# Changing a minibinder against a Streptomyces carrier domain-containing protein

The target is a carrier domain-containing protein from Streptomyces.

Target sequence: MTHTLLDTPHFTGIGRRTSDGRHVVAVSLRSYLSVPEIRAALAETLGEEAGGAGAAGETEFVVLHADEAVDADAVSDTRLATGRLHVMRTPGSEVETSLAERVVSMMTEDAVVSMTDSVADLGGDSLMCLELSEAFIGQWGVEIDPVEIFRANSLKELAEDIEARQ

Starting binder: MKKKKLTKKEKENLARYIDNYIAYEENGEPGLDDIELLSLDEVKEMLPDMPDDLKRLFKRIIEYVEKAEKQ

Every structure and binding effect described here is a computed prediction, not an experimental measurement.

## A15V+I22M

In the binder's first helix, A15 rests against target S126 and L127, and I22 against target V147 and F150. What happens when they become valine and methionine?

Predicted affinity falls sharply, so the starting design remains the current lead. The mutant has no reliable bound position. Valine may crowd a tight spot, or flexible methionine may fit less snugly than isoleucine, but the two effects cannot be separated.

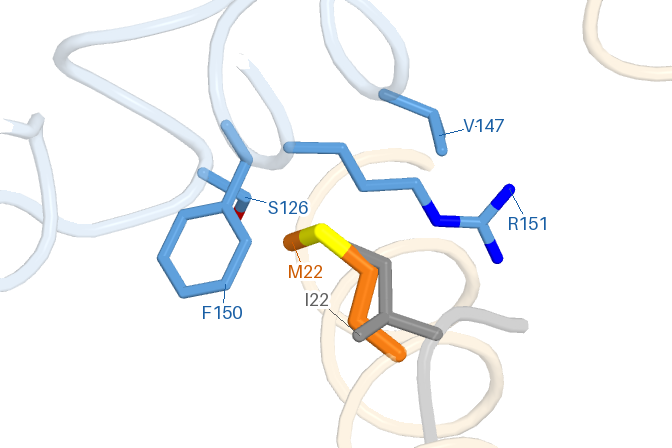
I22M near target S126, V147, F150 and R151, with the old side chain gray, the new one orange and target residues blue. Only one of the repeated predictions is pictured each time, with dashes for its possible hydrogen bonds; the text counts only contacts that most of the models share.

## L6F+D19K

Binder loop residue L6 grazes target E134, while D19 in helix 1 hydrogen-bonds to target S126. How do phenylalanine and lysine fare in their places?

They bring a predicted gain, and this mutant becomes the current lead. F6 makes no lasting contact, and K19 has a backbone hydrogen bond with S126. Trading a negative charge for a positive one may suit this acidic target, though neither change is tested alone.

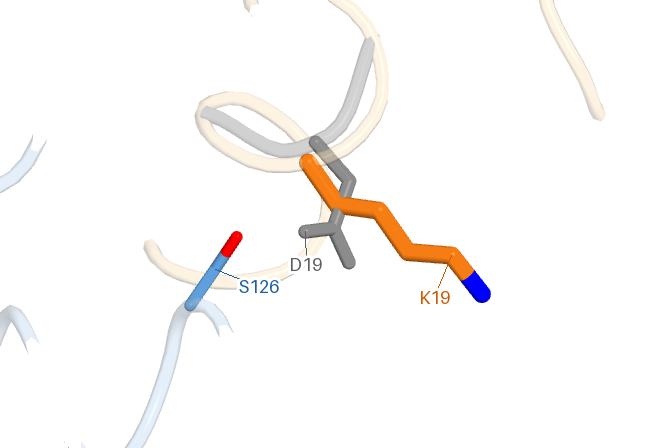
D19K beside target S126.

## L14V+I22V

What if valine replaces two helix 1 residues, L14, which brushes target L130, and I22, which sits against target V147 and F150?

The modelled interaction gets much weaker, and both changes are dropped. No convincing complex emerges. Each side chain loses a carbon, which could loosen the fit against the target or within the binder itself.

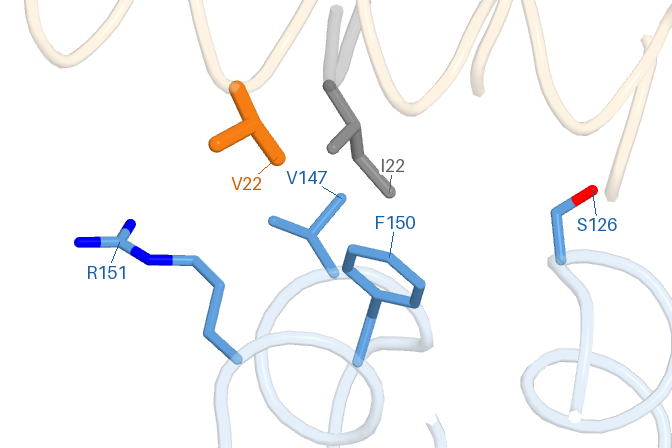
I22V with target S126, V147, F150 and R151.

## I22M+L57R

Binder I22 meets target V147 and F150, and L57 in helix 3 lies against target D145 and V147. What do methionine at 22 and arginine at 57 do?

This mutant is predicted to bind far worse than the current lead, and its placement is uncertain. Arginine could in principle pair with D145, but burying a charge beside V147 is probably costly. I22M, shared with an earlier loss, may also contribute.

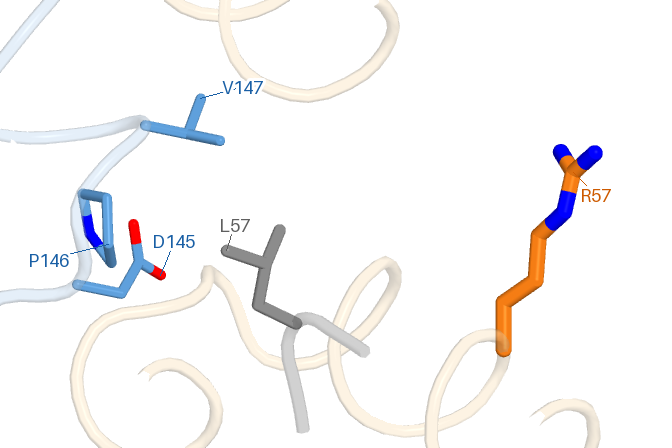
L57R laid onto the earlier design's pose, near target D145, P146 and V147.

## K11R+A15Q

On helix 1, K11 lies along target L130 and forms a salt bridge with target E134, while A15 faces target S126 and L127. How does binding respond to arginine and glutamine here?

Computed binding goes down steeply, so the current lead stays. There is no dependable pose to inspect. Arginine keeps the charge, but both side chains grow, and the extra bulk may hold the helix away from the target.

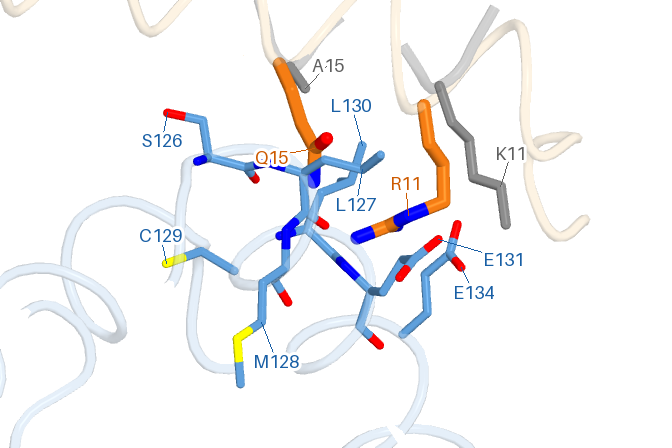
K11R+A15Q overlaid on the earlier pose, with target S126, L127, L130 and E134.

## K11R+L57D

Suppose arginine again replaces binder K11, the partner of target L130 and E134, while aspartate replaces binder L57, next to target D145 and V147. What follows?

The result is a large predicted loss, and neither change is kept. The binder finds no well-defined position. Aspartate removes hydrophobic surface and would put a negative charge near D145, a plausible penalty, although K11R could be responsible too.

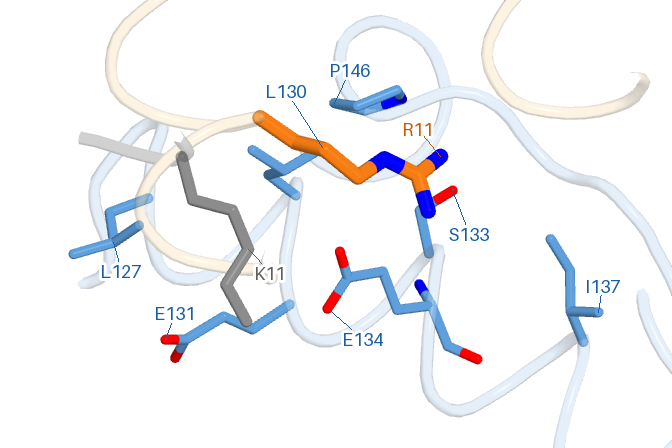
K11R placed on the earlier pose, among target L127, L130, E131 and E134.

## E25L+K70A

E25 in helix 1 leans on target R151 and forms a salt bridge with it, whereas K70 in helix 3 has no regular target partner. What comes of making them leucine and alanine?

Predicted affinity falls far below that of the current lead. With no trustworthy complex, the cause is uncertain. Leucine cannot pair with the charge on R151, which seems the likelier explanation, but an indirect effect of K70A remains possible.

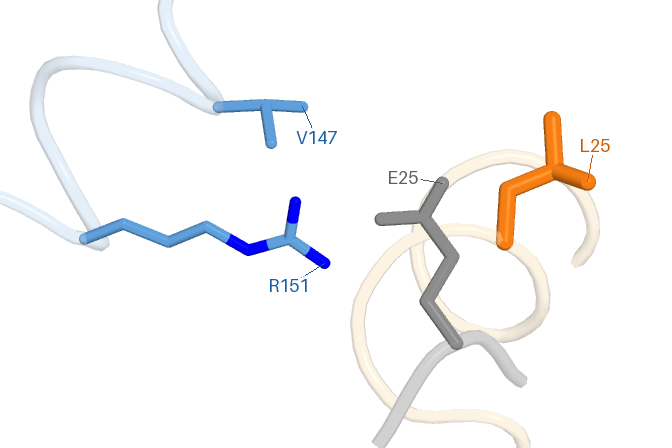
E25L superimposed on the earlier pose, beside target V147 and R151.

## E12K+I18V+D49I

In helix 1, E12 skims target L127 and I18 nestles against target S126 and P146; D49 in helix 2 makes no consistent contact. How do lysine, valine and isoleucine, respectively, compare?

Together they make the modelled interaction far weaker, and all are discarded. The bound arrangement is unresolved. Valine may leave a gap at 18, though the two charge changes could also disturb the binder.

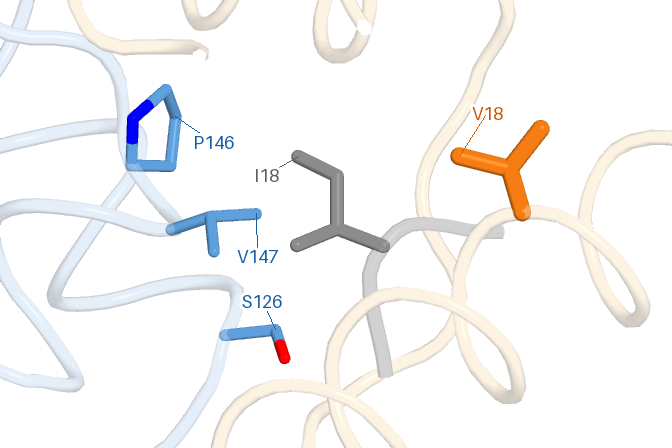
I18V on the earlier pose, with target S126, P146 and V147.

## K8R+D33S

Neither K8 in helix 1 nor D33 in a binder loop touches the target consistently. Does changing them to arginine and serine matter?

Computed binding goes up, making this the current lead. R8 forms a salt bridge with target E131, perhaps helped by arginine's longer reach, while S33 still has no stable contact. Binder I18 now also meets target L130, and the backbone hydrogen bond to target S126 passes from binder K19 to A15. Less favorably, binder D53 comes near the like charge of target E148. The new bridge is a plausible source of the gain, but D33S may share in it.

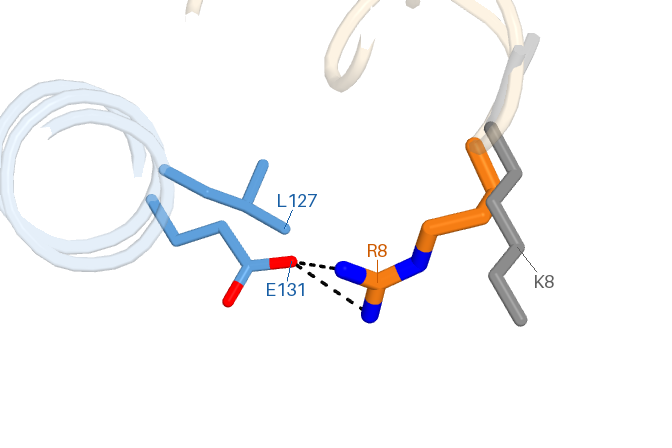
K8R with target L127 and E131.

## T7N+N13G+D53A

Binder T7, in a loop, and N13, in helix 1, lack steady partners. D53 in helix 3 rests on target E143 with a backbone hydrogen bond and forms a salt bridge with target R165, while sitting near the negative charges of target E143 and E148. What do asparagine, glycine and alanine bring, in that order?

The mutant is predicted to bind better and takes over as the current lead. A53 keeps the packing and backbone bond with E143, while N7 and G13 gain no partners. Relief of charge repulsion may outweigh the lost salt bridge, though the three changes are not separated.

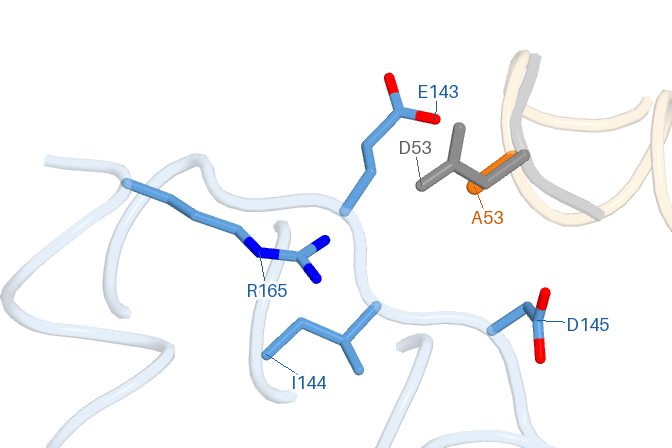
D53A near target E143, I144, D145 and R165.

## L14Y+A53D

Binder L14 lightly touches target L130, and A53 holds target E143 through packing and a backbone hydrogen bond. What if 14 becomes tyrosine and 53 returns to aspartate?

A large predicted loss leaves the current lead in place. No credible pose is found. Aspartate probably restores the repulsion near E143, and the bulky tyrosine may fit poorly where leucine sat.

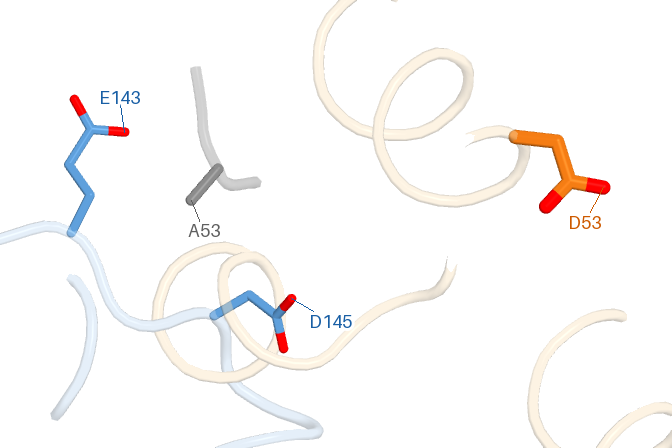
A53D laid onto the earlier pose, by target E143 and D145.

## E26D+A53K+L54V

E26 in helix 1 just reaches target F150 and R151. In helix 3, A53 adjoins target E143, and L54 presses against target L130 and P146. How does the binder do with aspartate, lysine and valine at these positions?

Computed binding drops a long way, and the changes are set aside. The binder shifts, none of the new residues holds a target contact, and binder I18 loses L130. Lysine might seem suited to E143, yet no salt bridge forms. Shortening L54 may remove a hydrophobic anchor, though any of the three could drive the shift.

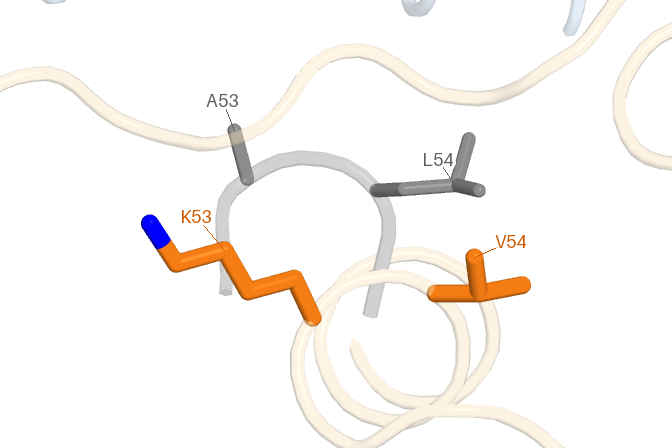
A53K+L54V, with the old binder laid onto the new pose and no target residue close enough to draw.

## L14F+A15R

Binder L14 has only a glancing contact with target L130. Its neighbor A15 fits against target S126 and L127, with a backbone hydrogen bond to S126. What is the effect of phenylalanine at 14 and arginine at 15?

Predicted affinity falls heavily, so the current lead is unchanged. R15 keeps alanine's contacts and adds a salt bridge to target D125, F14 still grazes L130, and binder A53 gains target D145. Binder I18, however, loses L130. The contacts do not readily explain so large a loss; the bigger side chains may strain the fit.

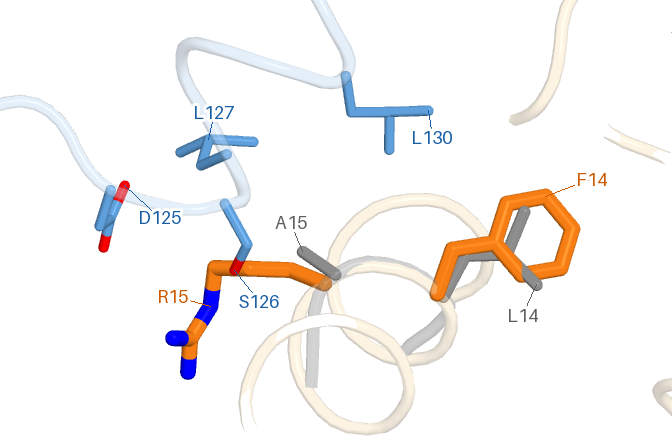
L14F+A15R with target D125, S126, L127 and L130.

## K11R+I18A

Binder K11 lies against target L130 and pairs with target E134, while I18 spans target S126, L130 and P146. Where do arginine at 11 and alanine at 18 leave the design?

It is predicted to bind much worse and is not carried forward. Its position on the target is unclear. Alanine probably leaves a hydrophobic cavity at 18. Every mutant containing K11R fares badly, but always alongside another change, so arginine's own cost is unknown.

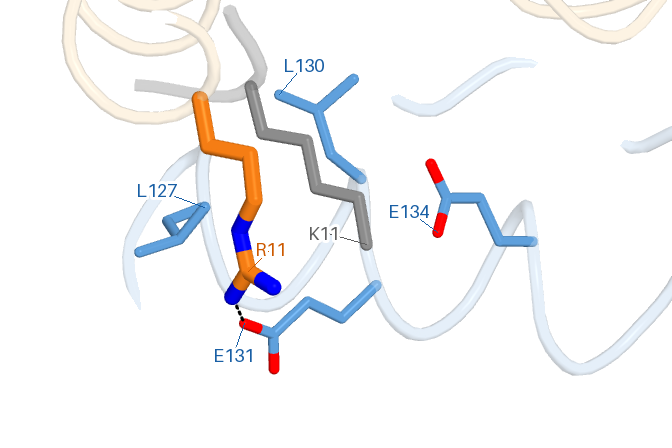
K11R near target L127, L130, E131 and E134.

## R8Q+I22H

Binder R8 forms a salt bridge with target E131, and I22 covers target V147 and F150. What happens with glutamine and histidine instead?

The modelled interaction gets weaker, and the current lead stands. Q8 merely brushes target L127 and E131, while H22 keeps F150 but loses V147. Both the missing charge pair and the reduced hydrophobic contact could contribute.

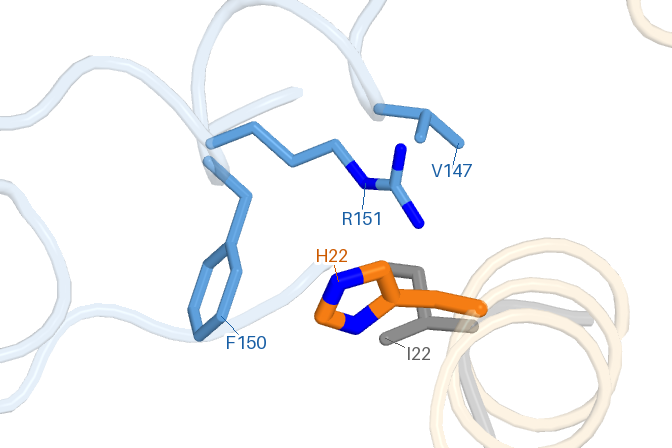
I22H beside target V147, F150 and R151.

## K19Q+P51S

K19 in helix 1 now only skims target S126, and binder loop residue P51 rests on target I137. How do glutamine and serine compare?

Predicted affinity stays about level, so the current lead is retained. Q19 hydrogen-bonds to S126, including through the backbone, while binder A15 loses its backbone bond there. S51 makes only faint contact with target I137 and E143. These differences may offset each other, or may simply matter little.

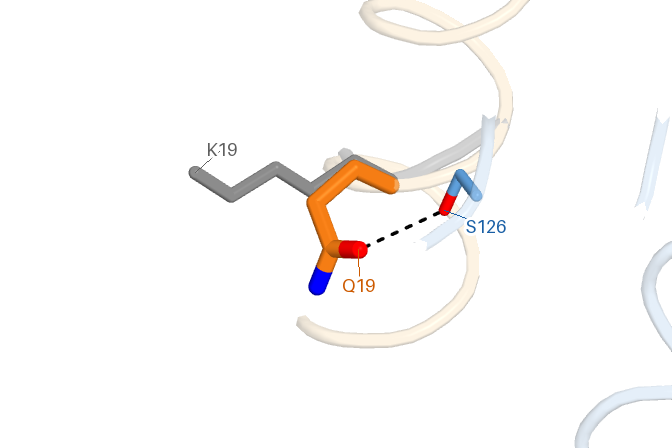
K19Q next to target S126.

## L6F+T7N+K8R+N13G+D19K+D33S+D53A

Which design comes out best overall?

It combines L6F+D19K, K8R+D33S and T7N+N13G+D53A. It is predicted to bind far better than the starting design, and its interface is modelled with confidence.

Final binder: MKKKKFNRKEKEGLARYIKNYIAYEENGEPGLSDIELLSLDEVKEMLPDMPDALKRLFKRIIEYVEKAEKQ

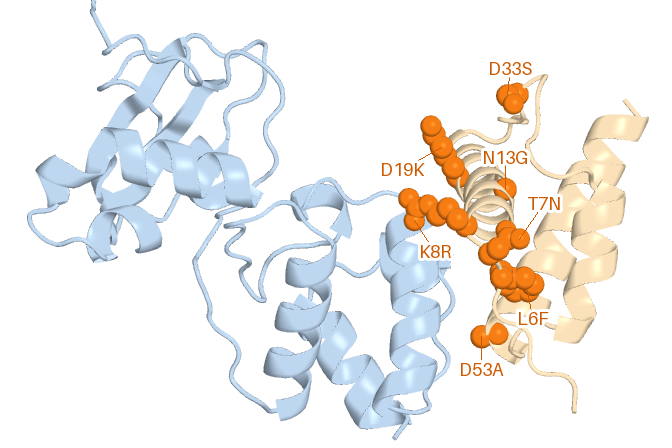
The whole final complex, with the target pale blue, the binder pale orange and side chains that differ from the start as orange spheres.

What does this target want from a binder?

The predictions favor a center of medium-sized hydrophobic side chains from helices 1 and 3. Binder I18 covers target S126, L130 and P146, and I22 covers target V147 and F150. Binder L54 meets target L130 and P146, and L57 meets target D145, P146 and V147. A small alanine at 15 appears to let helix 1 sit close to target S126 and L127.

Around that center, they favor complementary charges: binder R8 with target E131, binder K11 with target E134, and binder E25 with target R151. Binder positions 52 and 53 hold target E143 through backbone hydrogen bonds, with a small, neutral residue apparently preferred at 53.

The predictions argue against shortening the central hydrophobic residues or making them polar, enlarging 15, resizing L14, removing the charge at 8 or 25, and placing an acid at 53. An extra salt bridge does not guarantee a predicted gain. Because every mutant combines changes, these preferences for single positions remain inferences.